The target is the bacterial penicillinase repressor.

Target sequence: MQLSNSEEQLMEHLWKLEKAFMKDLLEAYPEPKPATTTVATLLKRMIDKKFVAYNEFGNSREYYPLVEKTVYFSKHVNGLISSFFNNSASQFASFFTKGTNLSASELEELRKIIDSEIQKKKK

Starting nanobody, numbered sequentially along the chain: QVQLQESGGGLVQPGGSLRLSCAASGDTSSIYLMGWYRQSPGKQRELVATISSRRGANHVYSVKGRFTISRENAKNAWYLQMNSLKPEDTGVYYCHAFDMNLDDSWGQGTQVTVSS

Predicted structure:
């Protein structure tokens, strides 16, 4: 299951806010802002897809994500790895680190992230 | 492919309790988000509660304090304990799962009827 480009833009705002009323979502958009009805339609679609839920506070809804950003984008990255890198994370990592012109500092940051994930899996 | 099977529905008096169970089979190691939805006659299916290993349990306000979602990882199961039941809780209850690929699975539904 996948979000449209417009739904992803809205979802990114919601992930940053963690929970939001309609007013908060509209304020998060850069100018020009979308119409309230446009955002409401996108929210309805995302609720129907089970990506978003809400709680009611009086006449207002406070929306929150059901699906975490990391899970959503991990699906896309895994799709790339499967389709173009022989289902090999190491082949993807080699491509990414060599092809994106990362600095030594950025590579060191990646190393720390990988080490942290390895420690989590050892528990 | 994940297959879900609900159990525990039935007829109960107002103020009563029921415990719904959802058992998952198939490729259960990839299950990420688990939940319960309900559908009253003539209405759309609505969220009741969710649980995941990353975020814990969440309940919609209409059931908060009365319903509790829980999980039992060793059995690939999750539950909905429903206390202080009201006639408005009547409906078909469906268990739901998202896997890590964001493919969803639904149970067949179990009827809960709250009536005197």
């Amino acid at each position: 299951m996948q979000l449209s480009n417009s739904e992803e833009q809205l979802m990114e705002h919601l992930w940053k806010l963690e929970k939001a009323f309609m007013k908060d979502l509209l304020e998060a958009y850069p100018e020009p802002k979308p119409a309230t009805t446009t955002v409401a339609t996108l929210l309805k679609r995302m609720i129907d897809k089970k990506f978003v839920a809400y709680n009611e506070f009086g006449n207002s809804r406070e929306y929150y994500p059901l699906v975490e950003k990391t899970v959503y984008f991990s699906k896309h990255v895994n799709g790339l790895i499967s389709s173009f890198f022989n289902n090999s994370a190491s082949q993807f990592a080699s491509f990414f680190t060599k092809g994106t012109n990362l600095s030594a500092s950025e590579l060191e940051e990646l190393r720390k992230i990988i080490d942290s994930e390895i420690q989590k899996k050892k528990k | 492919q994940v297959q879900l099977q609900e159990s525990g529905g039935g007829l109960v008096q107002p103020g009563g309790s029921l415990r719904l169970s959802c058992a998952a089979s198939g490729d259960t190691s990839s299950i990420y988000l688990m939940g319960w939805y309900r559908q009253s006659p003539g209405k759309q299916r609505e969220l009741v509660a969710t649980i995941s290993s990353r975020r814990g349990a969440n309940h919609v306000y209409s059931v908060k304090g009365r319903f509790t979602i829980s999980r039992e990882n060793a059995k690939n199961a999750w539950y909905l304990q429903m206390n202080s039941l009201k006639p408005e809780d009547t409906g078909v209850y469906y268990c739901h799962a998202f896997d890590m690929n964001l493919d969803d699975s639904w149970g067949q539904g179990t009827q809960v009827t709250v009536s005197s």

All structures and binding outcomes here are computational predictions, and none has been measured.

The first mutant combines Phe98Met, Asn101Glu and Asp104Asn in CDR3. The binder's Phe98 rests against target Lys50, Phe51 and Val67, while its Asn101 and Asp104 only graze the target. Applied to the starting design, these mutations are predicted to favor binding, and the mutant becomes the template for further changes. Met98 keeps the Lys50 and Val67 contacts, Glu101 remains peripheral, and Asn104 meets target Lys50 and hydrogen-bonds to the Lys49 backbone. That bond may help, but the three contributions are not separated here.

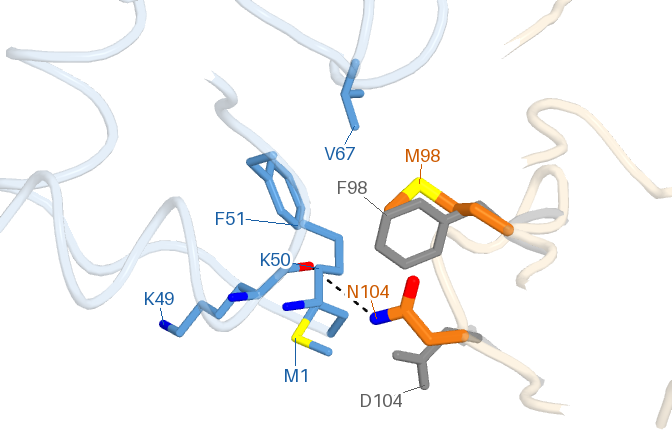
Phe98Met and Asp104Asn near target Lys49, Lys50, Phe51 and Val67, with old side chains gray, new ones orange and target residues blue. These views use one predicted model apiece and draw its polar contacts as dashes; a bond that most other predictions lack is treated as absent in the text.

Tyr32Met replaces a CDR1 ring that covers target Val67 and Val71 and hydrogen-bonds to the Glu68 backbone. With it installed, the nanobody is expected to be a far inferior binder. Methionine reaches both valines but loses the bond, suggesting that hydrophobic contact alone is insufficient.

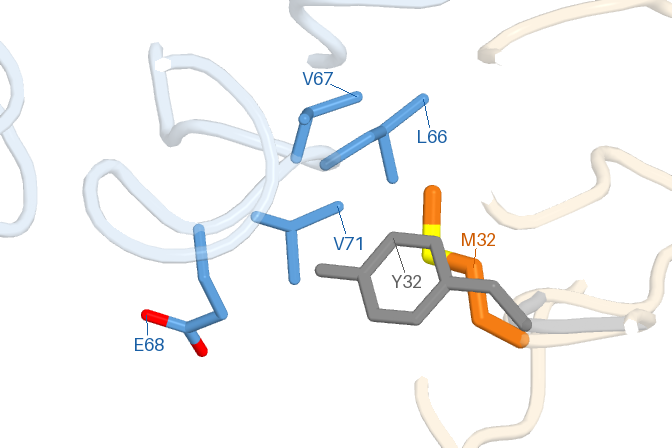
Tyr32Met beside target Val67, Glu68 and Val71.

Leu33Val shortens a CDR1 residue that only brushes target Leu66. On this prediction, it would make binding much weaker. Valine brushes Leu66 too, while binder Thr50 gains contact there and binder Asn104 loses its hydrogen bond. The local contacts do not explain so large an effect.

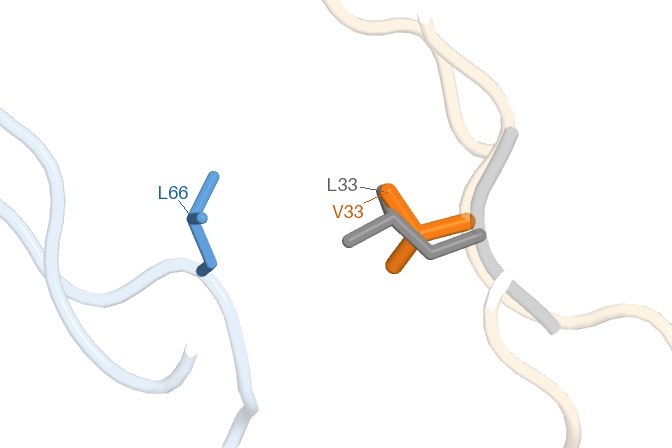
Leu33Val beside target Leu66.

Leu102Ala trims a CDR3 side chain nestled among target Phe51, Val67, Tyr72 and Lys75. Applied to the template, it strongly disfavors binding in the model. No reliable complex emerges, plausibly because a methyl group cannot fill this largely hydrophobic site.

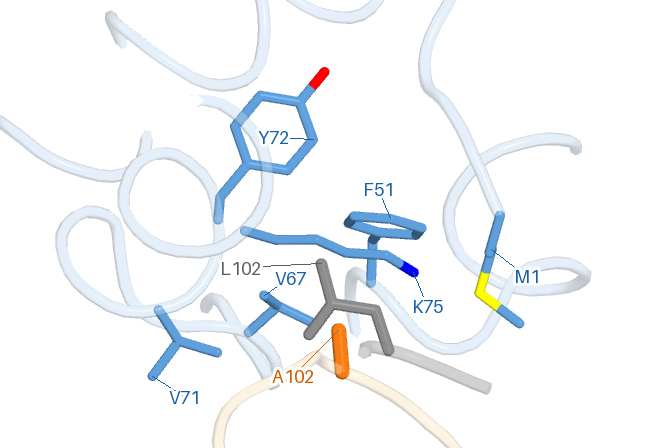
Leu102Ala with target Phe51, Val67, Tyr72 and Lys75.

Tyr32Phe, Leu33Ile and Thr50Asp are introduced together. Binder Tyr32 contacts target Val67, Glu68 and Val71, while binder Leu33 and Thr50 skim target Leu66. The triple mutant is predicted to be a much poorer binder. Its placement is uncertain; losing the tyrosine hydroxyl or putting a charge near Leu66 could each be responsible.

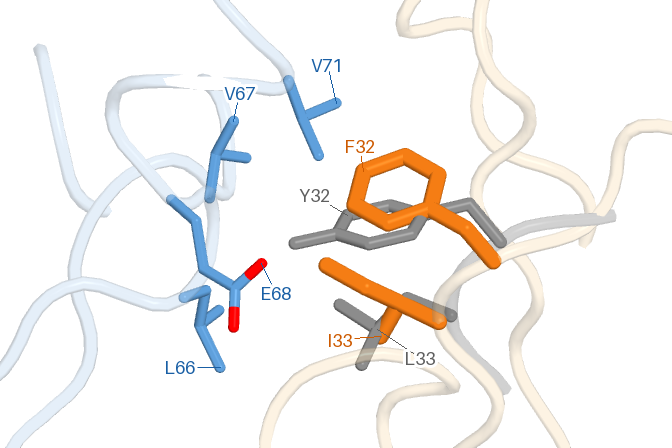
Tyr32Phe and Leu33Ile near target Leu66, Val67, Glu68 and Val71.

Another mutant joins Tyr32Leu, Arg54Phe and Leu102Tyr. In the template, Tyr32 and Leu102 flank target Val67, and Arg54 of CDR2 forms a salt bridge with target Glu68. These mutations are expected to weaken binding greatly. The model finds no dependable arrangement, and with three contact residues altered, the cause cannot be assigned.

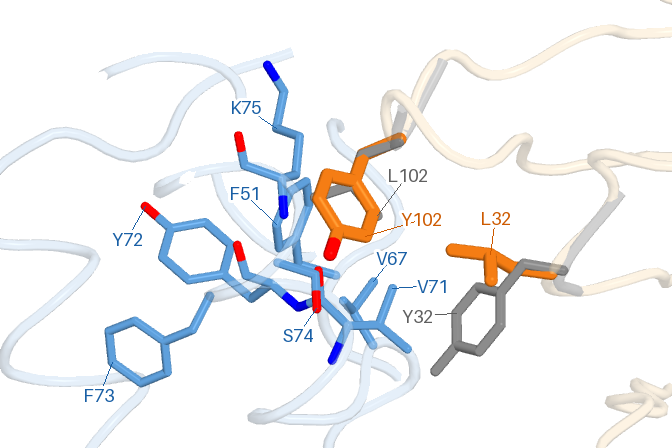
Leu102Tyr and Tyr32Leu, overlaid on the template's pose, with target Phe51, Val67, Val71, Tyr72 and Lys75.

Leu33Ile alone reshapes the side chain at the edge of target Leu66. Applied to the template, it favors binding in the prediction and is carried forward. Isoleucine still makes only glancing contact, but binder Met98 gains target Phe51 as binder Met100 loosens from Val71. The benefit may be indirect, and since valine is also β-branched, branching alone cannot explain it.

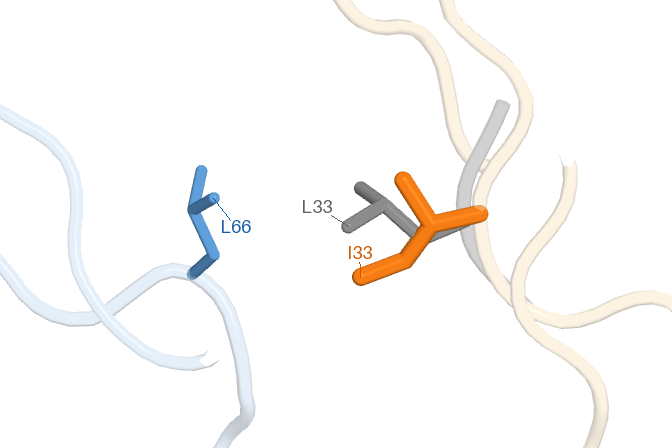
Leu33Ile beside target Leu66.

Tyr32Trp enlarges the ring that lies on target Val67 and Val71 and now hydrogen-bonds to both the backbone and side chain of Glu68. With it installed, the binder is predicted to be far inferior. No trustworthy pose results, perhaps because the indole cannot reproduce tyrosine's fit and bonding geometry.

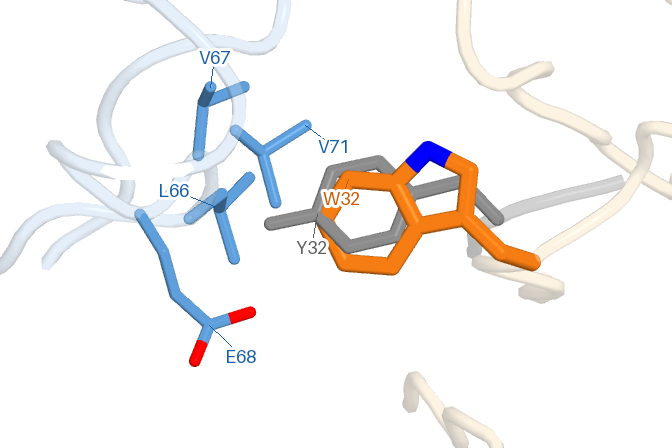
Tyr32Trp, overlaid on the template's pose, with target Val67, Glu68 and Val71.

His96Tyr, Glu101Tyr and Asn104Tyr add three tyrosines to CDR3. Binder His96 and Asn104 contact target Lys50, Asn104 also bonds to the Lys49 backbone, and Glu101 lies lightly against Met1 and Lys75. On this prediction, binding would be much weaker. Tyr96 and Tyr101 make little contact, and Tyr104 meets Met1 and Lys50 without the backbone bond. That loss may contribute, as may binder Met98 leaving Phe51.

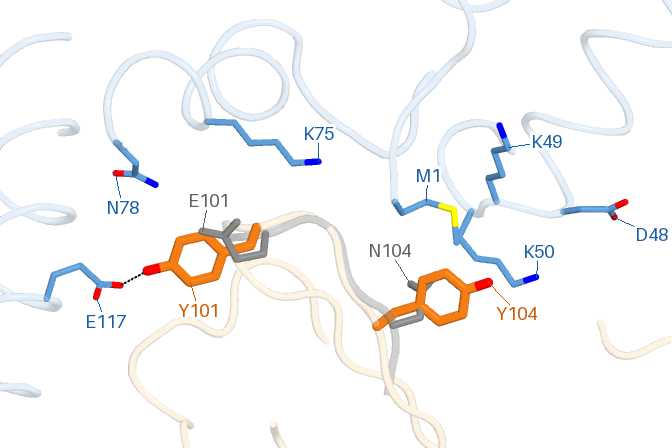
Asn104Tyr and Glu101Tyr, with the old binder overlaid on the new pose, near target Met1, Lys49, Lys50, Lys75 and Asn78.

Leu102Ile moves the branch point of the residue seated among target Phe51, Val67, Tyr72 and Lys75. This mutation is computed to disfavor binding. Isoleucine keeps the same partners, but binder His96 loses target Lys50 and binder Met98 loses Phe51, so the altered shape may unsettle the rest of CDR3.

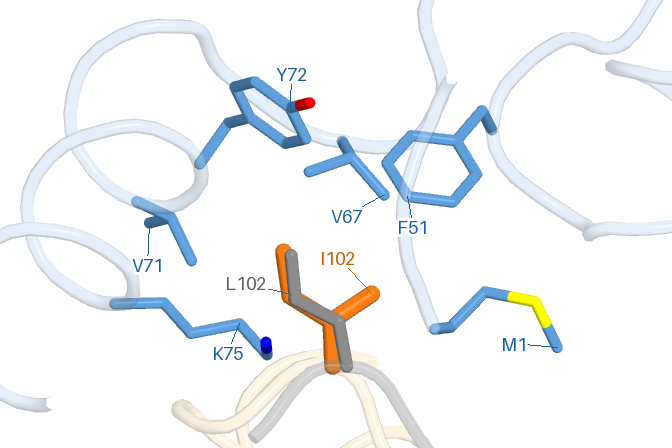
Leu102Ile among target Phe51, Val67, Tyr72 and Lys75.

Met98Arg puts a charge on the side chain spanning target Lys50, Phe51 and Val67. The mutant is expected to be a markedly inferior binder. Arginine retains those contacts and adds hydrogen bonds to the Lys49 and Lys50 backbones, yet binder Tyr32 and Tyr61 each lose a bond. A cation beside lysines and hydrophobic residues probably costs more than the new bonds return.

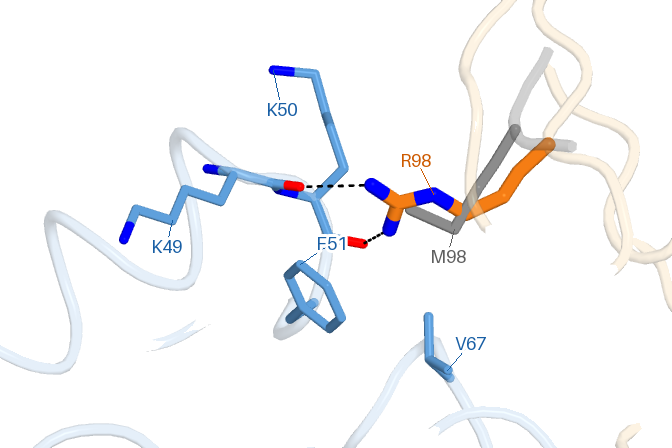
Met98Arg with target Lys49, Lys50, Phe51 and Val67.

Arg55Lys, Asn58Asp and Leu102Glu come as a set. In CDR2, Arg55 hydrogen-bonds to the backbones of target Pro65 and Leu66, and Asn58 to target Tyr64, while Leu102 fills its hydrophobic site. Predicted binding becomes much weaker. No convincing complex forms in the model; burying a carboxylate at binder position 102 is a likely cause, though it is not isolated.

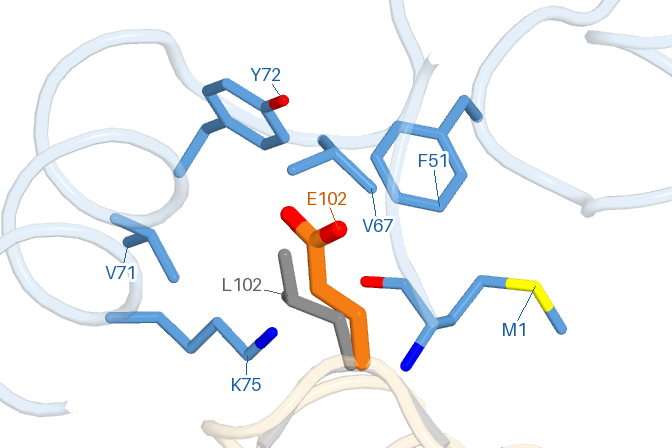
Leu102Glu, overlaid on the template's pose, with target Phe51, Val67, Tyr72 and Lys75.

Tyr32Leu, on its own, replaces the ring that engages target Val67, Glu68 and Val71. Applied to the template, it is predicted to disfavor binding heavily. Leucine merely grazes Val71, and binder Leu102 loses Val67. A shorter, nonpolar side chain apparently supplies neither the coverage nor the hydrogen bonds.

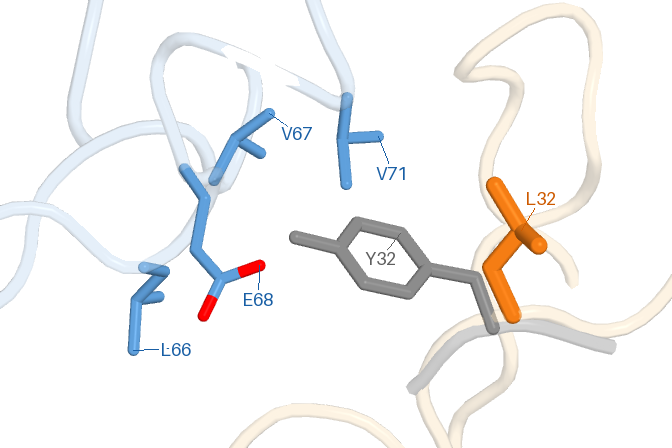
Tyr32Leu near target Val67, Glu68 and Val71.

Met100Tyr alters a CDR3 residue in only faint contact with target Val71 and Lys75. With it installed, the nanobody is predicted to be a superior binder, and it becomes the template. Tyr100 lies against Val71, and binder Glu101 gains a backbone-to-backbone hydrogen bond with target Met1, although binder His96 leaves Lys50. The broad ring probably covers this helical surface better.

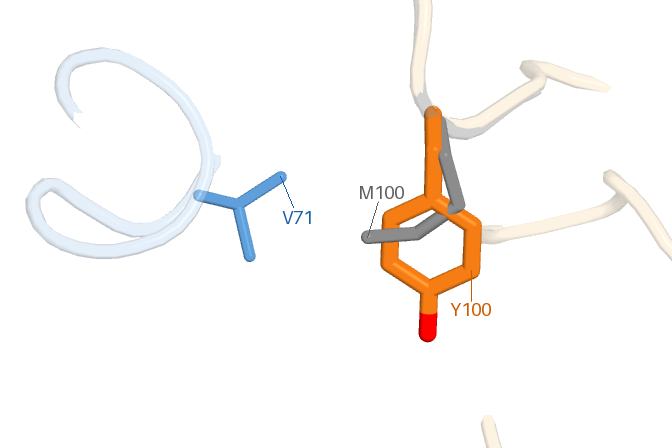
Met100Tyr beside target Val71.

Arg54Ala removes a side chain that pairs with target Glu68, hydrogen-bonds to Thr70 and touches Val71. On this prediction, binding would be weaker. Alanine keeps only a simple contact with Glu68, and binder Arg55 and Asn58 each lose a hydrogen bond, suggesting that Arg54 also steadies CDR2.

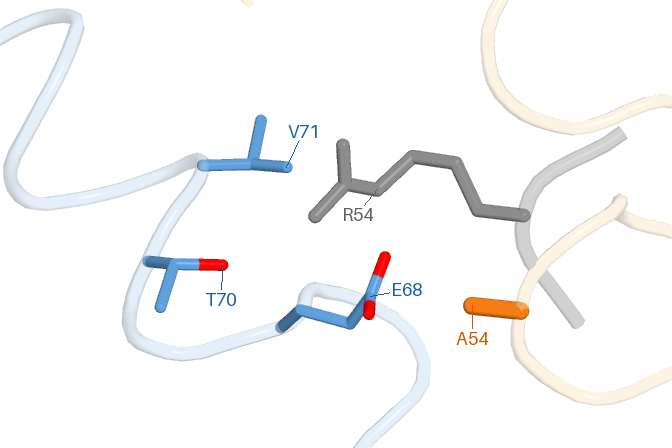
Arg54Ala with target Glu68, Thr70 and Val71.

Asn104Asp restores the starting residue where the binder's amide contacts target Lys50 and bonds to the Lys49 backbone. The reversion is computed to disfavor binding. Aspartate makes only marginal contacts, and the bond between binder Glu101 and target Met1 also disappears. Despite the nearby lysines, a hydrogen-bond donor seems more useful here than a negative charge.

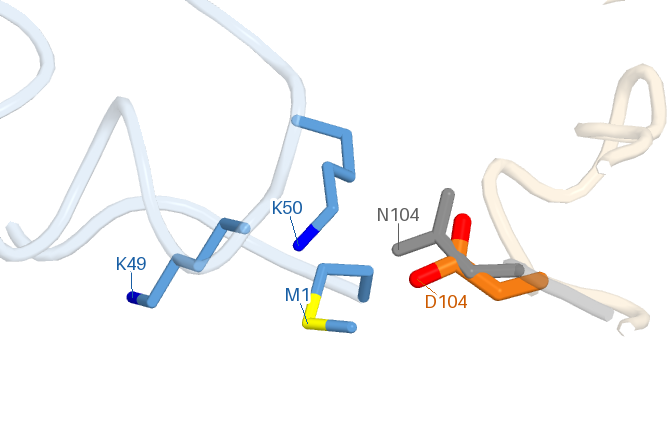
Asn104Asp near target Met1, Lys49 and Lys50.

Met98Phe is also a reversion, at the contact with target Lys50, Phe51 and Val67. With it installed, the binder is expected to be far inferior. The model cannot place it with confidence, although the starting design accommodates phenylalanine. Flexible methionine may fit better once the surrounding residues have changed.

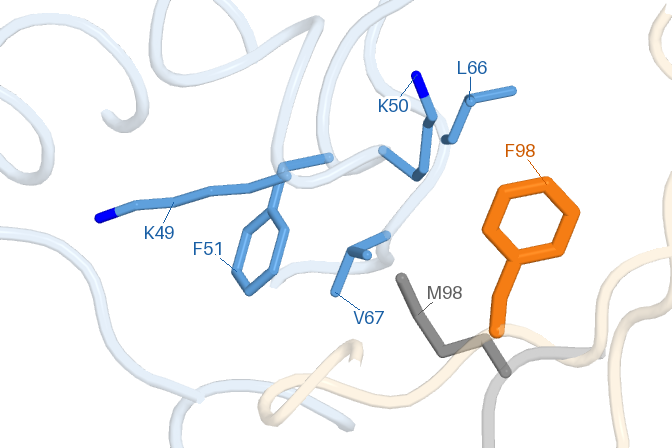
Met98Phe, overlaid on the template's pose, with target Lys50, Phe51 and Val67.

Tyr32His puts a smaller polar ring in place of the one bridging target Val67, Glu68 and Val71. It would make predicted binding much weaker. Histidine retains only Val71, and binder Arg54, Arg55 and Tyr61 each lose an interaction. Aromaticity is apparently insufficient without tyrosine's reach and hydroxyl.

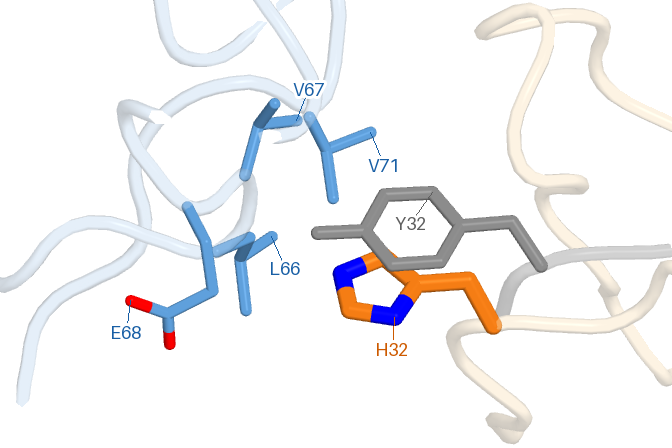
Tyr32His near target Val67, Glu68 and Val71.

Arg55Tyr replaces the CDR2 residue that touches target Glu68 and bonds to the Pro65 and Leu66 backbones. Applied to the template, it disfavors binding in the model. Tyrosine contacts all three but makes neither bond, and binder Arg54 and Asn58 lose their bonds to target Thr70 and Tyr64. Added surface contact seems a poor substitute for this polar network.

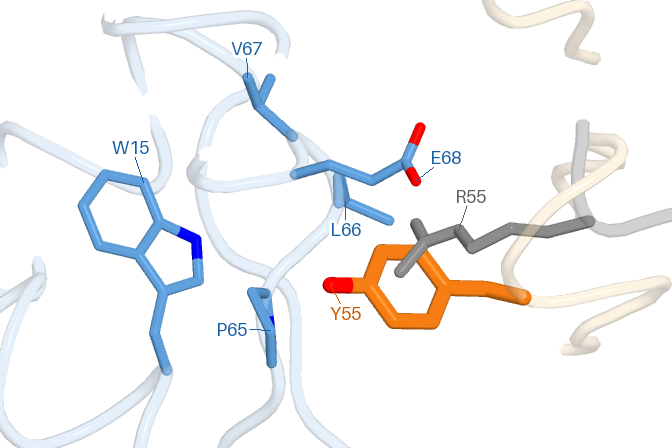
Arg55Tyr with target Pro65, Leu66 and Glu68.

The best design carries Leu33Ile, Phe98Met, Met100Tyr, Asn101Glu and Asp104Asn. It is predicted to bind far better than the starting nanobody, through a confidently modelled interface.

Final sequence: QVQLQESGGGLVQPGGSLRLSCAASGDTSSIYIMGWYRQSPGKQRELVATISSRRGANHVYSVKGRFTISRENAKNAWYLQMNSLKPEDTGVYYCHAMDYELDNSWGQGTQVTVSS

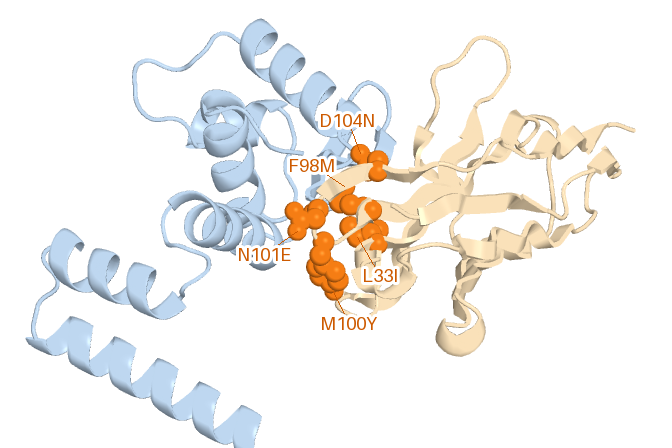
The final complex, with the target pale blue, the binder pale orange and side chains that differ from the start as orange spheres.

The predictions favor a binder that closely fits the hydrophobic surface of target Phe51, Val67, Val71 and Tyr72, using leucine at binder position 102, methionine at 98 and tyrosine at 100. Binder position 32 calls for tyrosine, which both covers the valines and bonds to target Glu68. Isoleucine is preferred at 33, though its direct contact is minimal.

Around this core, the models favor arginine at binder position 54 for target Glu68 and Thr70, arginine at 55 for the Pro65 and Leu66 backbones, and asparagine at 104 for the Lys49 backbone. The final interface also has binder Asn58 bonding to target Tyr64, and binder Glu101 and Asp103 to Met1. Framework residues, untested by mutation, complete it: Tyr37 and Trp106 meet target Lys50, and Tyr61 meets target Asn55 and Phe57. The predictions argue against replacing binder Tyr32, shrinking or reshaping Leu102, placing charge in the hydrophobic core, or trading the peripheral hydrogen bonds for aromatic bulk.